A proline on an exposed loop marked the binding site on TusC, a subunit of a bacterial sulfurtransferase complex. The binder was an antibody Fv that gathered aromatic side chains around it. All structures and binding effects here were computed, and none was tested experimentally.

Target sequence: MHKKFLFVLRKPPFNGVSMQETLDSVLTIAAFDQAVSLLLLDDGVFQLKNGQQPDRFGMKDTAAVFGALEIYDIHDIRVEVESLQERGLKPRDLCLPVREIYRKDVAGYMKEFDVVLAG

Starting Fv: VH: EVQLVQSGAEVKKPGSSVKVSCKASGGTFSDYPTSWVRQAPGQGLEWMGAIFPLHDQINYAQKFQGRVTITADESTSTAYMELSSLRSEDTAVYYCARVDRNEEDMDYWGQGTLVTVSS VL: NFMLTQPHSVSESPGKTVTISCTRSSGRIGRIFIQWYQQRPGSAPTTVIYENKKRPSGVPDRFSGSIDSSSNSASLTISGLKTEDEADYYCQSLESFSFIAIFGGGTKLTVL

Structure prediction before any mutation:
């Protein structure tokens, strides 16, 4: 049965591991060909934070994460705007142009999914 | 209210270049991708490229790589598309469109700019 | 990369129901979001469906979208067909994070 999964990330990267390794941990369940969306809340916004490189070819970090996301068929990643603001971050500080969601809309968004998992 | 207003129709000779402008009002220009889509007479929609100023991101359709240049001026909320080495097959209506970050549809379109390439 | 294939034209009588297909050439249809646009002659396209089946405000509920994994296709269904529905219809997907768009070839709907 095809189900819609939401994986909610509230904590920063484990032990300094890369976003790739974090995605691998999150998506073990998705190995059964299920649709997975990600929601970054609180310190989870740091999962996608990148020291944006001044190098114009620095798209390597974005390309590596982008390639991994394509492999896992993850195309819906959202970040809570208030979580970014509370941490002095802007969407530009993230390595991907992810979707944005306001805190007031988070509960309604979670209800659109069959399974909501914490990271 | 979001509006996209494009520059006027142009008649060009083969081998020349055209630069179409797209001025956004009523919204936060830099927070959204601006896409360029053309439509030759009696033909379908053809994506040319997009620019997303918030993330310093520009992507081009493979077909137009090397001939198209898309730029943006955030201070005037204006996107530009320049197509070089024009051919008669480039005769089309050229549209700019805003891409909604969350729904990922092209939710607001410019009125279109007719570019006619003839000898 | 993949292609989205639509029938070139469809026709149906007023009051009836028409379905326009959009078939994904490679990869699974359920792994992407499909948008549908309506374009009347001389006008820019407008969104009638986003995220496979969601309607923007102002789009009547006789417009609906669906996904069929067995045929690897999306469909736009217009019930209670009206003469003003005569237009070209395009399906489209957007690659996440790069915003590269892929349009179907378009379908001309004639209301007879």
């Amino acid at each position: 049965m095809h189900k819609k999964f939401l994986f909610v990330l509230r904590k920063p990267p484990f032990n300094g591991v890369s976003m790739q390794e974090t995605l691998d941990s999150v998506l073990t369940i998705a190995a059964f060909d299920q649709a997975v969306s990600l929601l970054l809340l609180d310190d989870g916004v740091f999962q996608l934070k990148n020291g944006q490189q001044p190098d114009r070819f620095g798209m390597k970090d974005t390309a590596a994460v982008f390639g991994a996301l394509e492999i896992y068929d993850i195309h819906d990643i959202r970040v809570e705007v208030e979580s970014l603001q509370e941490r002095g971050l802007k969407p530009r500080d993230l390595c991907l142009p992810v979707r944005e969601i306001y805190r007031k809309d988070v509960a309604g968004y979670m209800k659109e999914f069959d399974v909501v998992l914490a990271g | 209210e979001v509006q996209l207003v494009q520059s006027g129709a142009e008649v060009k000779k083969p081998g020349s270049s055209v630069k179409v402008s797209c001025k956004a009002s009523g919204g936060t220009f830099s927070d959204y991708p601006t896409s360029w889509v053309r439509q030759a007479p009696g033909q379908g929609l053809e994506w040319m490229g997009a620019i997303f100023p918030l993330h310093d991101q520009i992507n081009y359709a493979q077909k137009f790589q090397g001939r198209v240049t898309i730029t943006a001026d955030e201070s005037t909320s204006t996107a530009y598309m320049e197509l070089s080495s024009l051919r008669s097959e480039d005769t089309a209506v050229y549209y700019c469109a805003r891409v909604d970050r969350n729904e990922e549809d092209m939710d607001y379109w410019g009125q279109g700019t007719l570019v006619t390439v003839s000898s | 990369n993949f292609m989205l294939t639509q029938p070139h034209s469809v026709s149906e009588s007023p009051g009836k129901t028409v379905t326009i297909s959009c078939t994904r050439s490679s990869g699974r249809i359920g792994r992407i979001f499909i948008q549908w646009y309506q374009q009347r002659p001389g006008s820019a396209p407008t969104t009638v469906i986003y995220e496979n089946k969601k309607r923007p405000s102002g789009v009547p509920d006789r417009f609906s979208g669906s996904i069929d994994s067995s045929s690897n296709s999306a469909s736009l269904t217009i019930s209670g067909l009206k003469t003003e529905d005569e237009a070209d219809y395009y399906c489209q997907s957007l690659e996440s994070f790069s915003f590269i768009a892929i349009f179907g070839g378009g379908t001309k709907l004639t209301v007879l």

Numbering runs sequentially along each chain, without an antibody scheme. Binder residues are labelled heavy or light, and all others belong to the target.

At the start, that proline, Pro97, lay against heavy Phe52, heavy His55, light Phe97 and light Phe99. Heavy CDR3 met Arg99 and Glu100, while arginines in light CDR1 paired with Asp33 and Asp73.

## Variant 1: light R31F

Relative to the starting design, light R31F gave a roughly equivalent predicted binder. Light Arg31 had formed salt bridges with Asp33 and Asp73, whereas the phenylalanine rested against Asp33, Gln34, Ala35 and Asp73. Broader packing may have offset the lost charge pairing. The replacement was not kept.

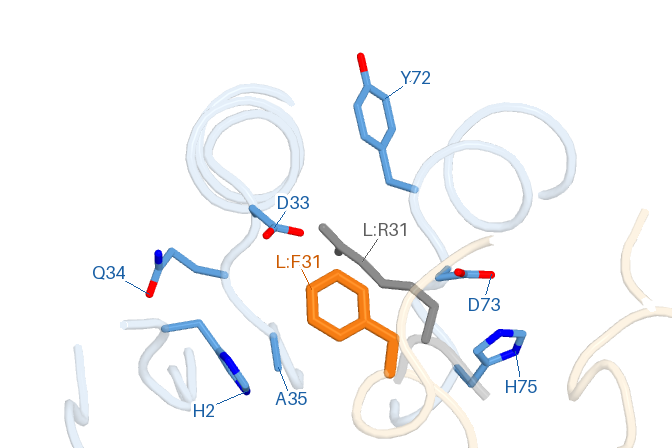
Light R31F, with the old side chain gray, the new one orange and target residues, including Asp33, Ala35 and Asp73, blue. Each close-up shows one of several predicted models, with close polar atoms joined by dashes; the description keeps to bonds found in a majority of the models.

## Variant 2: heavy R101F

In the heavy R101F variant, modelled binding was far weaker. Heavy Arg101 had made a salt bridge with Glu100. The variant could not be placed reliably on the target, so no new contacts explained the loss, and it was dropped.

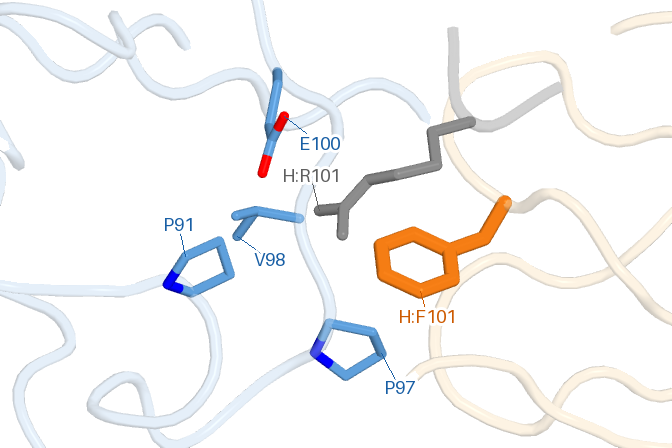
Heavy R101F with target Pro91, Pro97, Val98 and Glu100.

## Variant 3: heavy H55L

Under heavy H55L, predicted affinity fell sharply. The histidine had lain against Pro97, and leucine yielded no dependable pose. A flat, polar ring may have suited this spot better than a branched hydrocarbon. Histidine stayed.

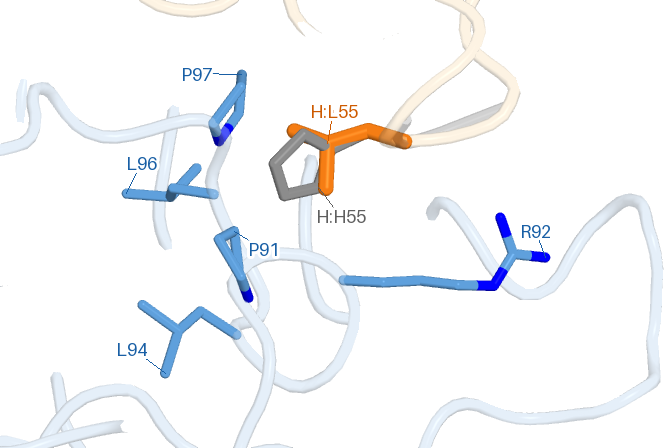
Heavy H55L laid onto the earlier pose, near target Pro91, Arg92 and Pro97.

## Variant 4: light R31E

The computed outcome of light R31E was a large loss of binding. No trustworthy pose emerged, but an acid in place of the arginine that bridged Asp33 and Asp73 would probably be repelled by them. The replacement was discarded.

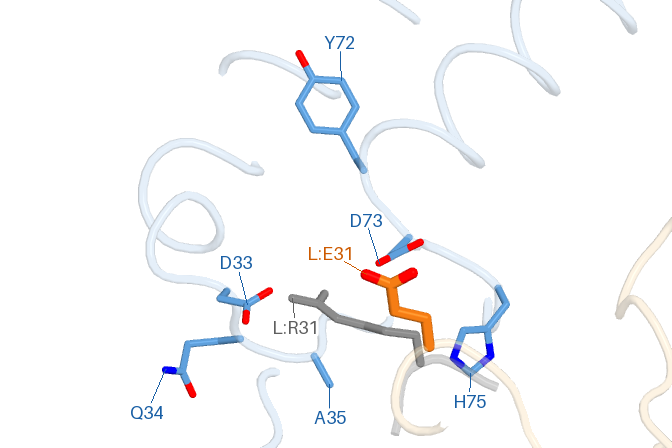
Light R31E laid onto the earlier pose, near target Asp33 and Asp73.

## Variant 5: heavy H55F/Q57F, light S96I

The form carrying heavy H55F/Q57F and light S96I was predicted to grip the target far less tightly. Heavy His55 had rested on Pro97, heavy Gln57 had grazed it, and light Ser96 had hydrogen-bonded to the His75 backbone. Isoleucine lacks the hydroxyl for that bond, but the pose was uncertain and no single replacement could be blamed. None was kept.

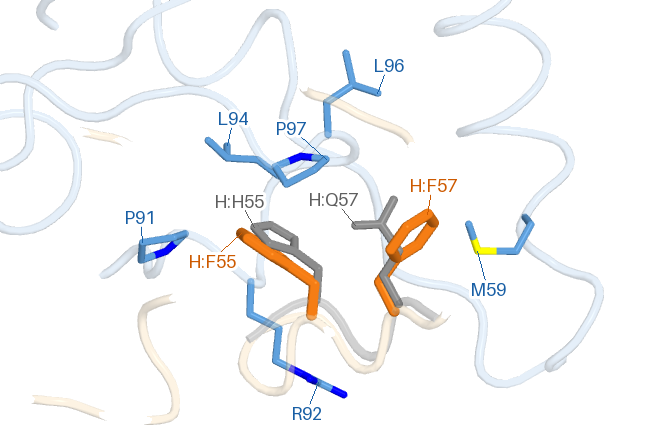
Heavy H55F/Q57F laid onto the earlier pose, near target Leu96 and Pro97.

## Variant 6: heavy R101I, light R28N/R31N

Heavy R101I with light R28N/R31N appeared to improve modelled binding. The arginines' salt bridges to Glu100, Asp33 and Asp73 disappeared. Heavy Ile101 only brushed Val98 and Arg99, while light Asn28 hydrogen-bonded to His2 and Asp33, and light Asn31 to Asp73.

Short amides may have fitted this acidic edge more closely, though no replacement was isolated. The result also suggested that losing the Glu100 bridge did not fully explain variant 2. This became the working design.

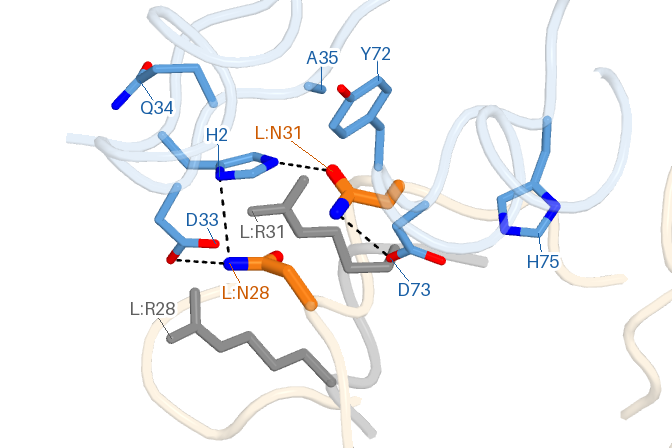
Light R28N/R31N with target His2, Asp33 and Asp73.

## Variant 7: light G27L/S96R/S98R

Relative to the working design, light G27L/S96R/S98R left predicted binding about equal. Light Leu27 packed against Asp73, and light Arg98 formed a salt bridge with Glu70. Light Arg96 bonded to the backbone of Pro97 instead of His75, bringing its charge near Arg99.

Meanwhile, heavy Phe52 and heavy His55 came off Pro97, and light Asn28 lost its bond to Asp33. Gains and losses seemingly cancelled, and the variant was set aside.

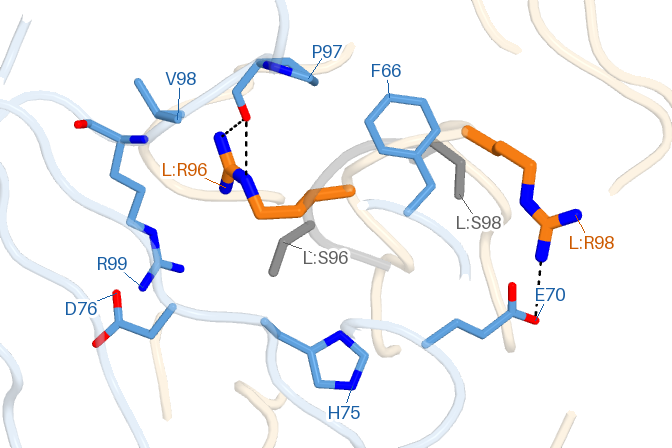
Light S96R/S98R with target Glu70, His75, Pro97 and Arg99.

## Variant 8: light E95L

In the light E95L variant, computed binding was stronger than in the working design. The glutamate had sat close to the similarly charged Glu70. Leucine merely skimmed Glu70 and His75, and light Ile32 lost its packing against His75, so relief of repulsion was the likeliest benefit. The replacement was carried forward.

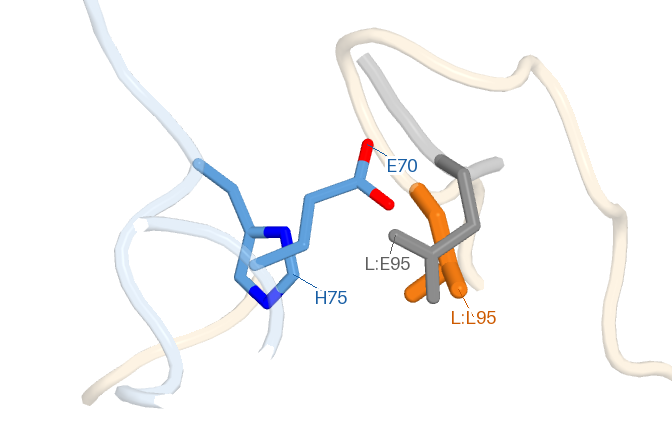
Light E95L with target Glu70 and His75.

## Variant 9: heavy N102D/E104D, light S98Y

Under heavy N102D/E104D and light S98Y, expected affinity dropped steeply. Heavy Asp102 still bonded to the Glu100 backbone, but lost the backbone bond with Arg99 and put a negative charge beside Glu100. Heavy Asp104 preserved the Arg99 salt bridge. Light Tyr98 traded hydrogen bonds with Glu70 for packing, and light Asn31 lost a bond to His2. Repulsion and missing bonds plausibly both contributed, and the variant was rejected.

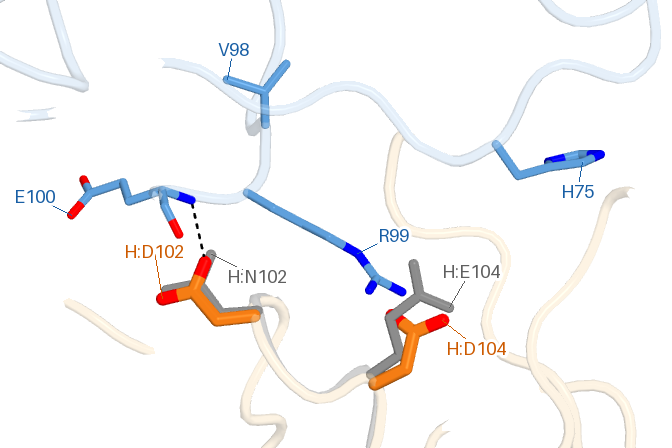
Heavy N102D/E104D with target Arg99 and Glu100.

## Variant 10: heavy I101Y/E104Q, light S96L

The predicted outcome of heavy I101Y/E104Q with light S96L was a loss of binding. Heavy Tyr101 settled against Pro97, while heavy Gln104 exchanged the Arg99 salt bridge for packing and bonded to the His75 backbone. Light Leu96 contacted His75 and Ile77 but lacked the serine's hydrogen bond, a possible cost. The working design stood.

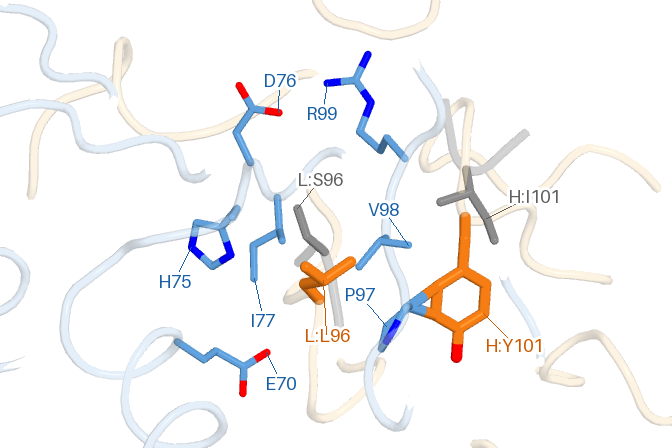
Heavy I101Y and light S96L with target His75, Ile77 and Pro97.

## Variant 11: heavy I101L

The heavy I101L form was expected to hold the target less tightly. Isoleucine had lightly touched Pro97, Val98 and Arg99, and leucine no longer reached Val98. Such faint contacts explained little, though branching next to the backbone may have helped shape the loop. Isoleucine was retained.

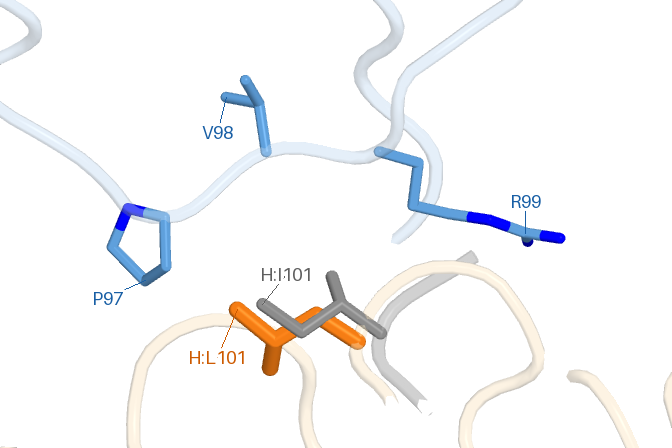
Heavy I101L with target Pro97, Val98 and Arg99.

## Variant 12: heavy E104A, light N28S/G30R

Heavy E104A with light N28S/G30R appeared to have little effect on modelled binding. Heavy Ala104 gave up the Arg99 salt bridge, light Ser28 and light Asn31 lost their hold on His2, and light Arg30 only grazed His2, Lys4 and Ala35. Light Ser96 now bonded to His75 through its own backbone, and light Phe97 gained packing against Pro97, perhaps compensating. Nothing was carried forward.

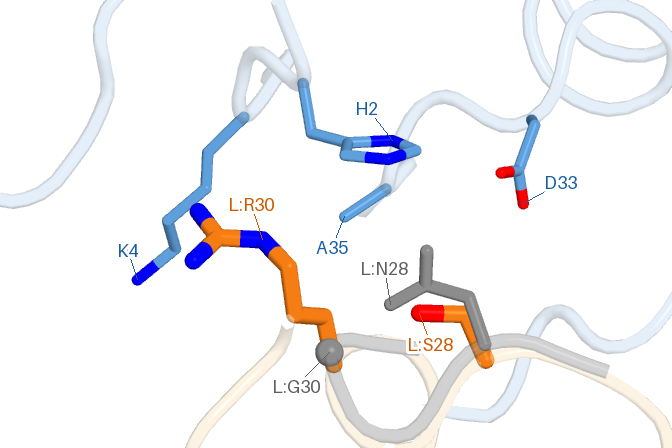
Light N28S/G30R with target His2, Lys4, Asp33 and Ala35.

## Variant 13: heavy P53L/E104Q, light G30W

Relative to the working design, heavy P53L/E104Q with light G30W made a better predicted binder. Where glycine had scarcely reached, light Trp30 covered His2 and Ala35 and hydrogen-bonded to the Asp33 backbone, although light Asn28 and light Asn31 lost contacts with His2. Heavy Gln104 lay against Arg99 without a salt bridge, and heavy position 53 made no steady contact before or after.

The broad indole ring was a plausible contributor, but it was never tried alone. All these replacements entered the working design.

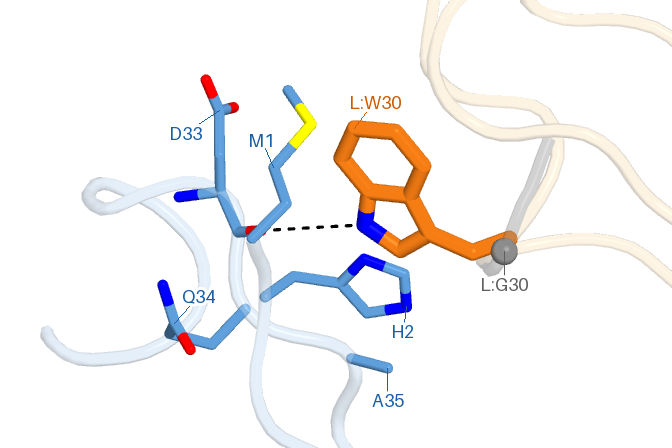
Light G30W with target His2, Asp33 and Ala35.

## Variant 14: heavy I101V, light G27A/N28D

In the variant with heavy I101V and light G27A/N28D, computed binding was weaker. The smaller heavy Val101 loosened the packing against Arg99, and light Asp28 replaced a hydrogen bond to Asp33 with a like charge beside it. Light Ala27 still only skirted Asp73, and light Leu95 lost its packing against His75. Poorer packing or repulsion could have been responsible, and the variant was dropped.

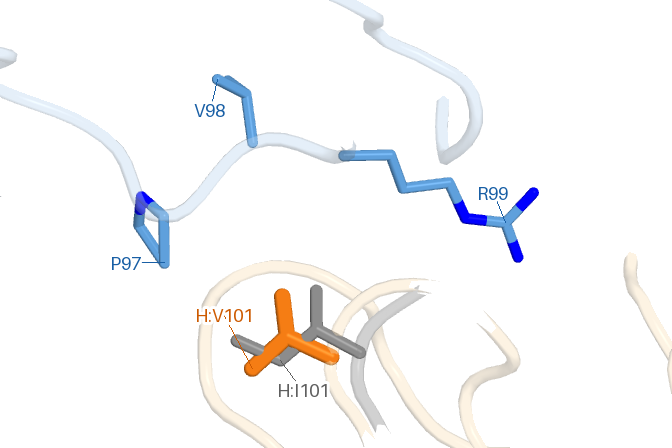
Heavy I101V with target Pro97, Val98 and Arg99.

## The resulting design

Variant 13 was the best overall, with far better predicted binding than the start. It carried heavy P53L/R101I/E104Q and light R28N/G30W/R31N/E95L.

Final Fv: VH: EVQLVQSGAEVKKPGSSVKVSCKASGGTFSDYPTSWVRQAPGQGLEWMGAIFLLHDQINYAQKFQGRVTITADESTSTAYMELSSLRSEDTAVYYCARVDINEQDMDYWGQGTLVTVSS VL: NFMLTQPHSVSESPGKTVTISCTRSSGNIWNIFIQWYQQRPGSAPTTVIYENKKRPSGVPDRFSGSIDSSSNSASLTISGLKTEDEADYYCQSLLSFSFIAIFGGGTKLTVL

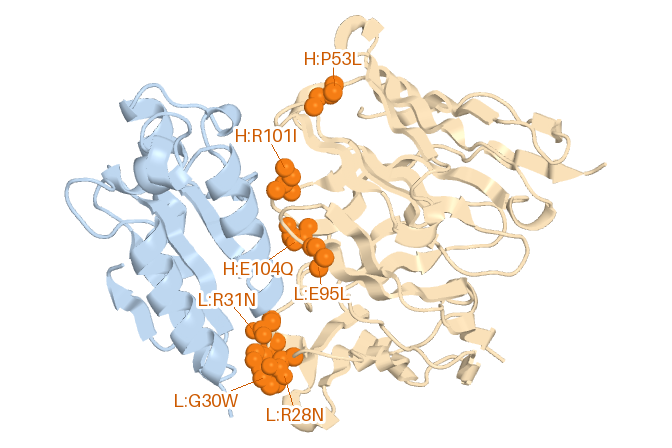
The final complex, with the target pale blue, the binder pale orange and side chains that differ from the start as orange spheres.

The predictions favored keeping rings around Pro97, including histidine at heavy 55, with light Phe97 reaching Phe66, Leu69 and Ile77. They preferred isoleucine at heavy 101 beside Arg99, and designs in which heavy Asn102 and light Ser96 bonded to the target backbone. Near His2, Asp33 and Asp73, the favored combination was tryptophan at light 30 with neutral amides at light 28 and 31.

Several salt bridges seemed dispensable. The predictions disfavored acids facing the target's own acids, most clearly at light 31 and 95, and possibly at light 28 and heavy 102.